# A nanobody against a helical face of corrinoid adenosyltransferase

The surface this nanobody (VHH) covers is a mostly helical face of corrinoid adenosyltransferase from Phycisphaerae, where aromatic and aliphatic side chains lie among polar and charged ones. All structures and binding outcomes here are computed predictions, not laboratory measurements.

Target sequence: MPLYTRTGDDGTTGTYGGGRTEKNSARMHAVGDVDELNASIGLLQNKKFQPLQSLLFDVGADLATPLASTQVRRIDANDILFLENWIDTTDEQNEQLKVFVLPGGSLQSAQLHFSRTVCRRAERSIITLLQNGECSSELVIFVNRLSDLLFALARFANKQDGVDDIPWTPRRTEQQ

Starting nanobody: EVQLVESGGGLVQAGGSLRLSCVASGISIGLSLIAWYRQPPGNERDWVATIYGSYLLYADSVKGRFTVSRDNAKNTLYLQMNSLEPEDTATYYCWDLGSDIWGQGTLVTVSS

Residues are numbered sequentially along each chain, not by an antibody scheme. Every mutation is in the binder and is made on the best design so far.

## Y55M

Y55, in the binder's CDR2 loop, rests against target N78, D79 and F82 and hydrogen-bonds to D79. If built, would the Y55M variant be expected to bind better than the starting design?

Result: Probably not; it is predicted to fall far short. The variant cannot be placed reliably on the target. Methionine has neither a ring nor a hydroxyl, so it may give up both packing and the hydrogen bond.

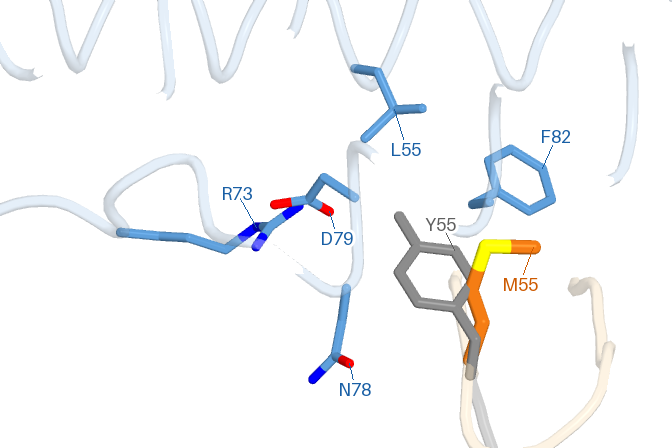
Y55M laid onto the earlier pose, with the old side chain gray, the new one orange and target residues, including N78, D79 and F82, blue. Each close-up shows one of several predicted models, with close polar atoms joined by dashes; the text follows the consensus of the predictions, so the two can differ.

## L33V

L33 in CDR1 touches target F82. True or false: the L33V variant is predicted to outperform the starting design.

Result: False, it is predicted to underperform. No dependable binding geometry emerges, but valine is one carbon smaller and may not reach the target's aromatic surface.

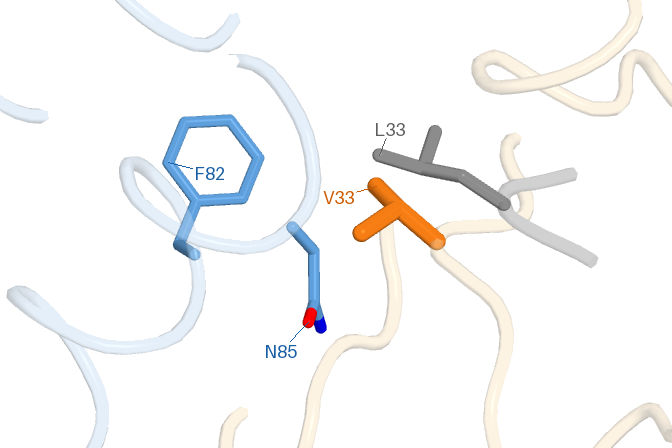
L33V beside target F82 and N85.

## T50Y+L97Y

T50 in CDR2 contacts target F82, while L97 in CDR3 lies against target W86 and T89. Is the variant with tyrosine at both positions a stronger predicted binder?

Result: No, it is modelled as weaker, and its placement is uncertain. Either larger side chain could crowd the interface, but their effects cannot be separated.

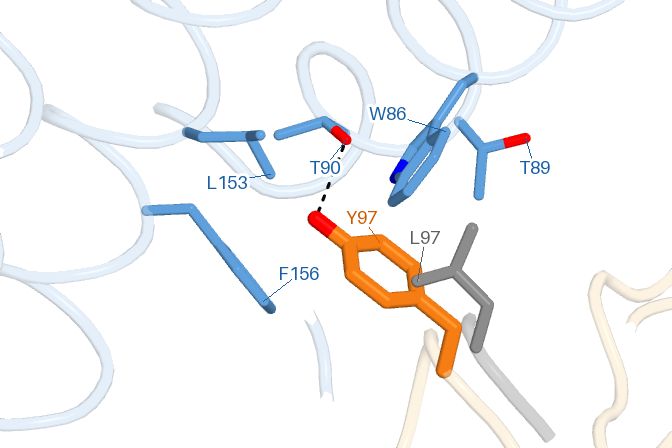
L97Y among target W86, T89, T90, L153 and F156.

## G98L

G98 in CDR3 only grazes target T89 and Q93. Does predicted binding rise after G98L?

Result: No, predicted binding falls. There is no trustworthy complex to inspect, though a bulky hydrophobic side chain may be a poor match for these polar neighbours.

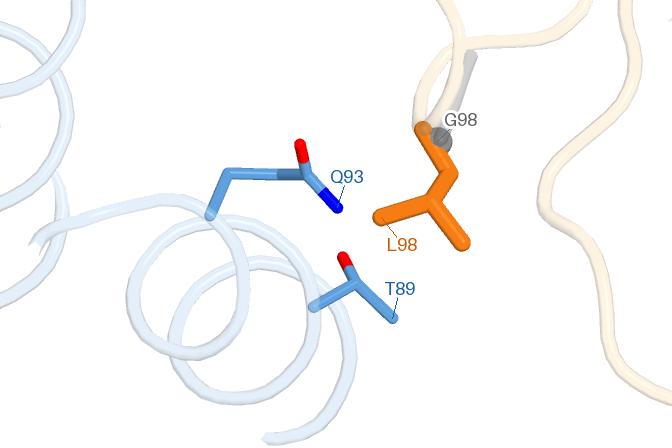
G98L near target T89 and Q93.

## Y52I

Y52 in CDR2 leans on target N85 and hydrogen-bonds to it. Would the Y52I variant be expected to bind better or worse than the starting design?

Result: Far worse, by prediction, with no settled position on the target. Isoleucine branches at its beta carbon, next to the backbone, and that shape may fit this site badly.

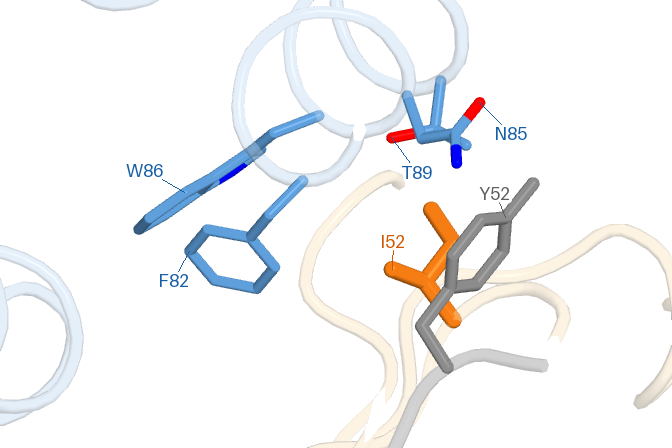
Y52I with target F82, N85, W86 and T89.

## L57Y

L57 in CDR2 sits against target P51 and L55. Does the L57Y variant retain, exceed or fall short of the starting design's computed binding?

Result: It is predicted to fall short. Its contacts cannot be assigned with confidence, but this small hydrophobic patch may accommodate leucine more easily than a long, polar-tipped ring.

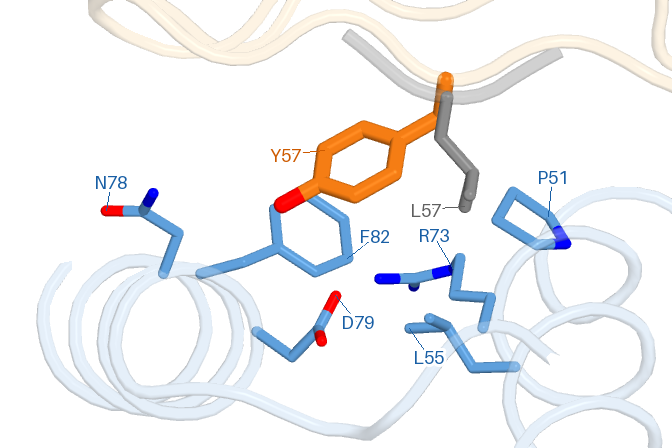
L57Y laid onto the earlier pose, near target P51, L55 and F82.

## Y55L+L57H

Binder Y55 meets target N78, D79 and F82, and binder L57 meets target P51 and L55. Assuming Y55L+L57H were built, would it beat the starting design at binding?

Result: Probably not; it is computed to fall far short, without a reliable bound arrangement. Losing the hydrogen bond to D79 could hurt, as could putting polar histidine on a hydrophobic patch, but neither mutation is isolated here.

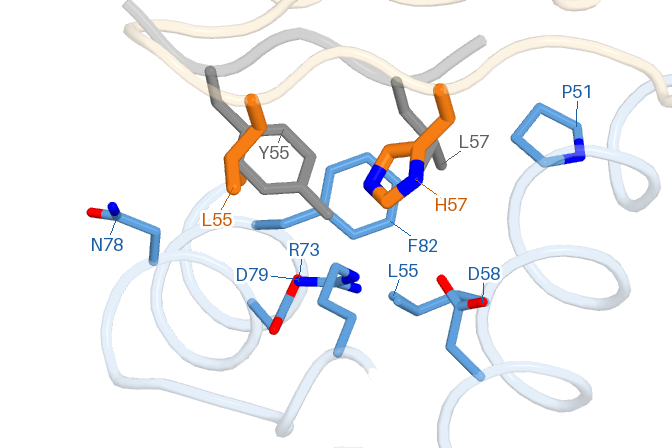
Y55L+L57H with target P51, L55, N78, D79 and F82.

## G53K

G53 in CDR2 has no consistent contact with the target. True or false: the G53K variant would outperform the starting design in modelled binding.

Result: True, it is predicted to outperform it, and G53K is carried forward. The lysine finds no steady partner either, and binder L97 loses its contact with target T89. The contacts do not explain the gain.

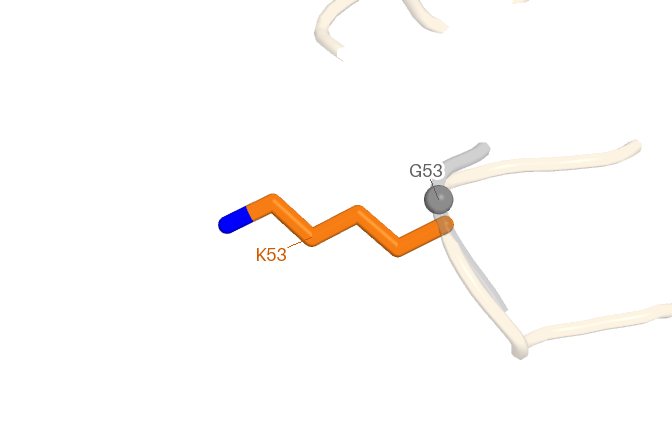
G53K, with no target residue close enough to draw.

## L31T+L97F

L31 in CDR1 makes no lasting target contact, and L97 in CDR3 now rests on target W86. Is the L31T+L97F variant a stronger binder than the best design so far?

Result: Yes, it is predicted to be stronger, and both mutations join G53K. T31 still has no regular partner, while F97 keeps the W86 contact. Pairing two aromatic side chains may help, as may replacing a possibly exposed leucine, so neither mutation can take sole credit.

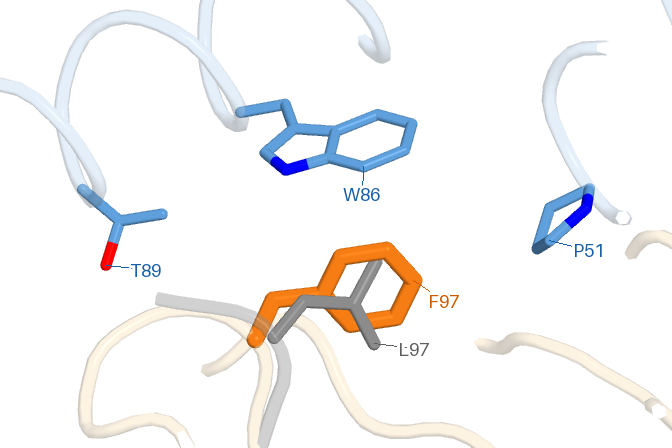
L97F beside target P51, W86 and T89.

## T50S

Binder T50 lies against target F82, and serine removes just its methyl group. Does computed binding rise after T50S?

Result: No, computed binding falls sharply. S50 loses F82 and only brushes target P51, although binder F97 picks up a contact with F82. The methyl group probably supplies close packing that this new contact cannot replace.

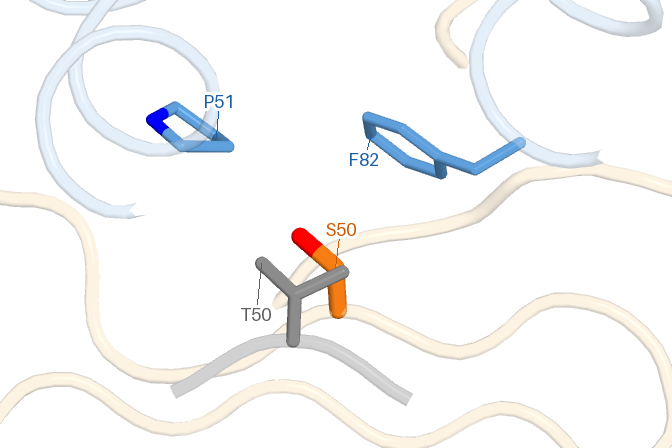
T50S near target P51 and F82.

## S28T

S28 in CDR1 does not steadily engage the target. Would the S28T variant bind better or worse than the best design so far?

Result: Neither; predicted binding is about the same, and S28 stays. Threonine makes no steady contact either, consistent with a conservative change outside the interface.

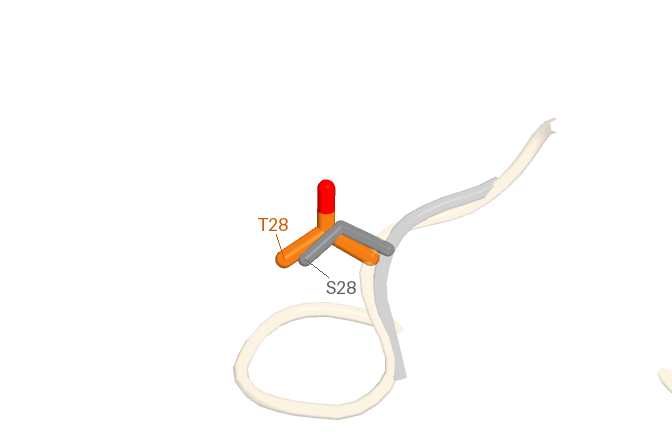
S28T, with no target residue near enough to show.

## G98N

Binder G98 lightly touches target T89 and Q93. Does the G98N variant retain, exceed or fall short of the binding of the best design so far?

Result: It is predicted to retain it, and the mutation is not kept. N98 skims target T89, Q93, F156 and Q160. Elsewhere, binder Y52 gains target F82 and moves its hydrogen bond to the N85 backbone, and binder F97 gains target L153. Binder L33 and D100 lose target F82 and F156, respectively. These gains and losses may cancel.

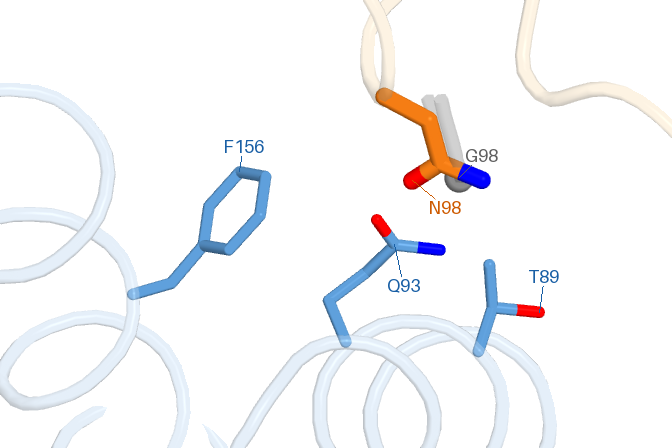
G98N with target T89, Q93 and F156.

## Y55N

Binder Y55 covers target N78, D79 and F82, with a hydrogen bond to D79. If the Y55N variant were built, would it bind more tightly than the best design so far?

Result: Probably not; a large drop is predicted. N55 touches target N78 and L81 but loses D79 and F82. Binder L57 shifts from target P51 to F82, and binder Y52 loses its hydrogen bond to N85. Asparagine seems too short to stand in for tyrosine.

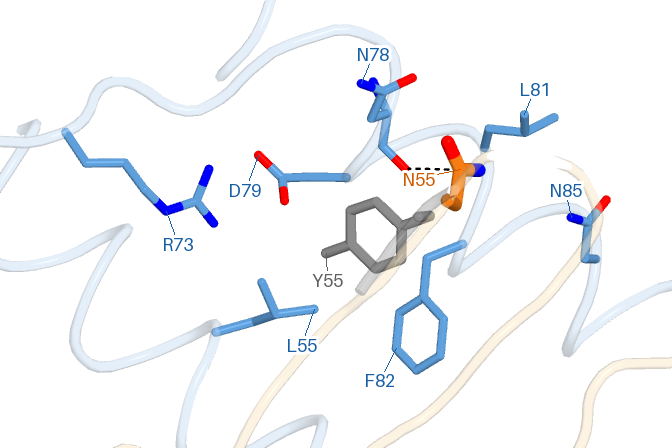
Y55N among target N78, D79, L81 and F82.

## Y52T

Binder Y52 both packs against and hydrogen-bonds to target N85. True or false: the Y52T variant is expected to outperform the best design so far.

Result: False, it is expected to underperform. T52 scarcely reaches target F82 and N85, and binder L57 loses target P51. A short, beta-branched side chain probably leaves this site underfilled.

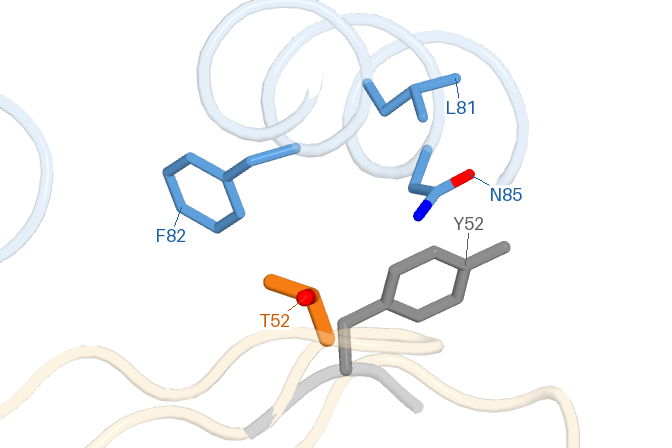
Y52T near target L81, F82 and N85.

## L33I

Binder L33 now contacts both F82 and W86 on the target. Is the L33I variant a stronger binder?

Result: No, it is modelled to bind about as well, so L33 remains. I33 holds both aromatic contacts and adds target N85. A hydrophobic side chain of leucine's size appears sufficient, whichever way it branches.

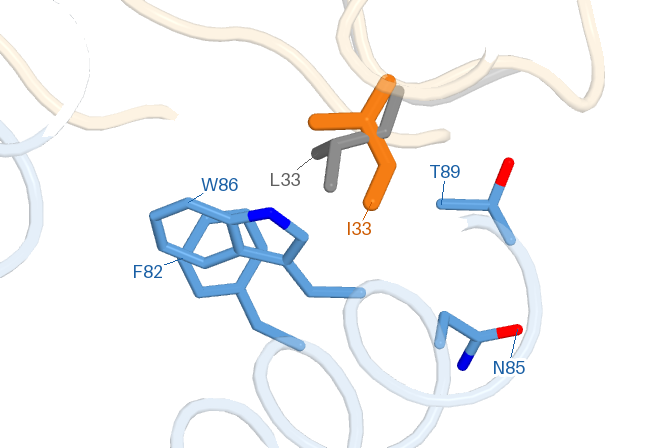
L33I with target F82, N85, W86 and T89.

## Y55K

Binder Y55 hydrogen-bonds to target D79 while lying across N78, D79 and F82. Does predicted binding rise after Y55K?

Result: No, predicted binding falls steeply. K55 forms a salt bridge with D79 but sits near the positive charge of target R73, and the ring's packing is gone. Target P51 now meets binder F97 instead of L57. The salt bridge apparently cannot offset the lost packing and likely repulsion.

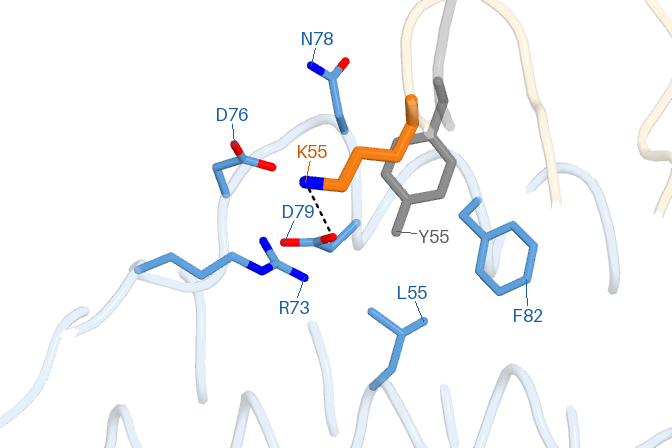
Y55K among target R73, N78, D79 and F82.

## Y55T+F97P

Binder Y55 engages target N78, D79 and F82, and binder F97 lies on target W86. Would the Y55T+F97P variant bind better or worse than the best design so far?

Result: Far worse in the prediction, which yields no convincing placement. Two aromatic side chains disappear and proline may distort CDR3, though each mutation's share is unknown.

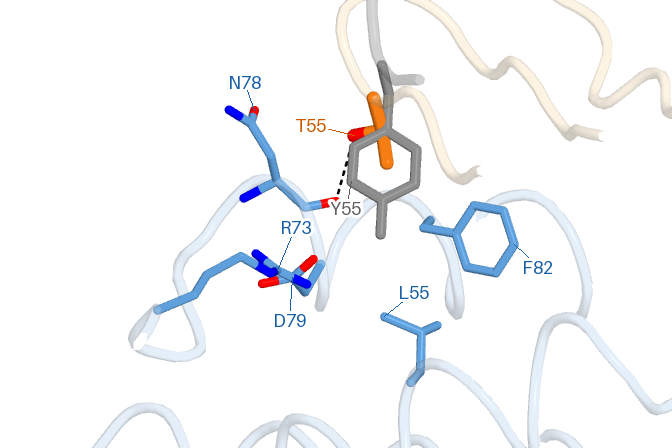
Y55T beside target N78, D79 and F82.

## Y52L

Binder Y52 contacts target N85 through packing and a hydrogen bond. Does the Y52L variant retain, exceed or fall short of the binding of the best design so far?

Result: It is predicted to exceed it, and Y52L is kept. L52 gives up the hydrogen bond but nestles against target F82, N85 and W86. Leucine branches farther from the backbone than isoleucine or threonine, which may let it fit against both aromatic residues.

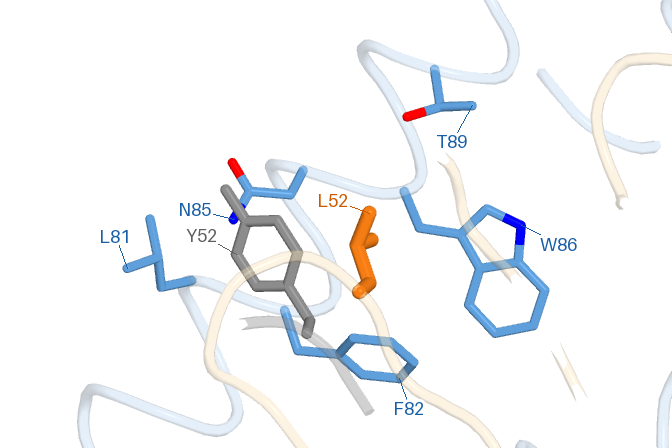
Y52L with target F82, N85 and W86.

## What this target wants from a binder

The best design overall is L31T+Y52L+G53K+L97F. It is predicted to bind far better than the starting design, with a confidently modelled interface.

Final nanobody: EVQLVESGGGLVQAGGSLRLSCVASGISIGTSLIAWYRQPPGNERDWVATILKSYLLYADSVKGRFTVSRDNAKNTLYLQMNSLEPEDTATYYCWDFGSDIWGQGTLVTVSS

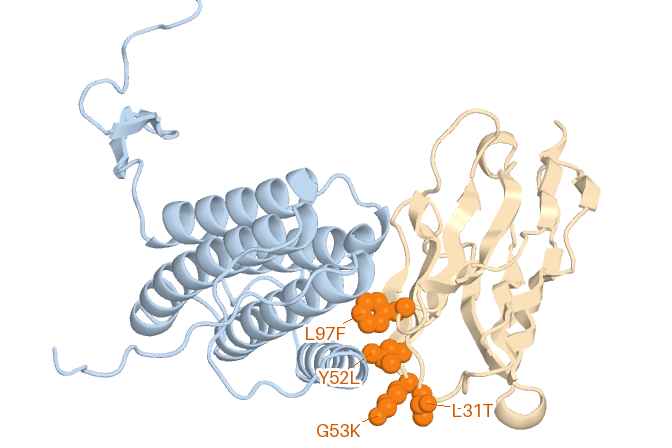
The whole final complex, with the target pale blue, the binder pale orange and side chains that differ from the start as orange spheres.

The predictions favor close hydrophobic packing around target F82 and W86. On the binder, that means leucine at 52, threonine at 50 and leucine or isoleucine at 33. Phenylalanine suits 97, reaching target W86, T89, T90, L153 and F156 in the final complex, although its benefit is never separated from L31T. Lysine at 53 is also favored and ends up against target N85, but its original gain is unexplained.

The clearest preference is for tyrosine at binder 55, combining ring packing with a hydrogen bond to target D79: every variant replacing it is predicted to bind far worse. Nearby, binder L57 covers target P51 and L55.

Other modelled contacts go untested by mutation. Binder framework residues Y37, E44 and D46 hold target K47, and binder W47 lies on target Q50, P51 and S54. Binder W95, D100 and W102 surround target K48, so both target lysines have acidic partners.

The predictions argue against shrinking binder positions 33 or 50, placing beta-branched residues at 52, or using tyrosine at 57 or leucine at 98. On this surface they favor side chains of the right shape and reach over a new salt bridge that sacrifices packing.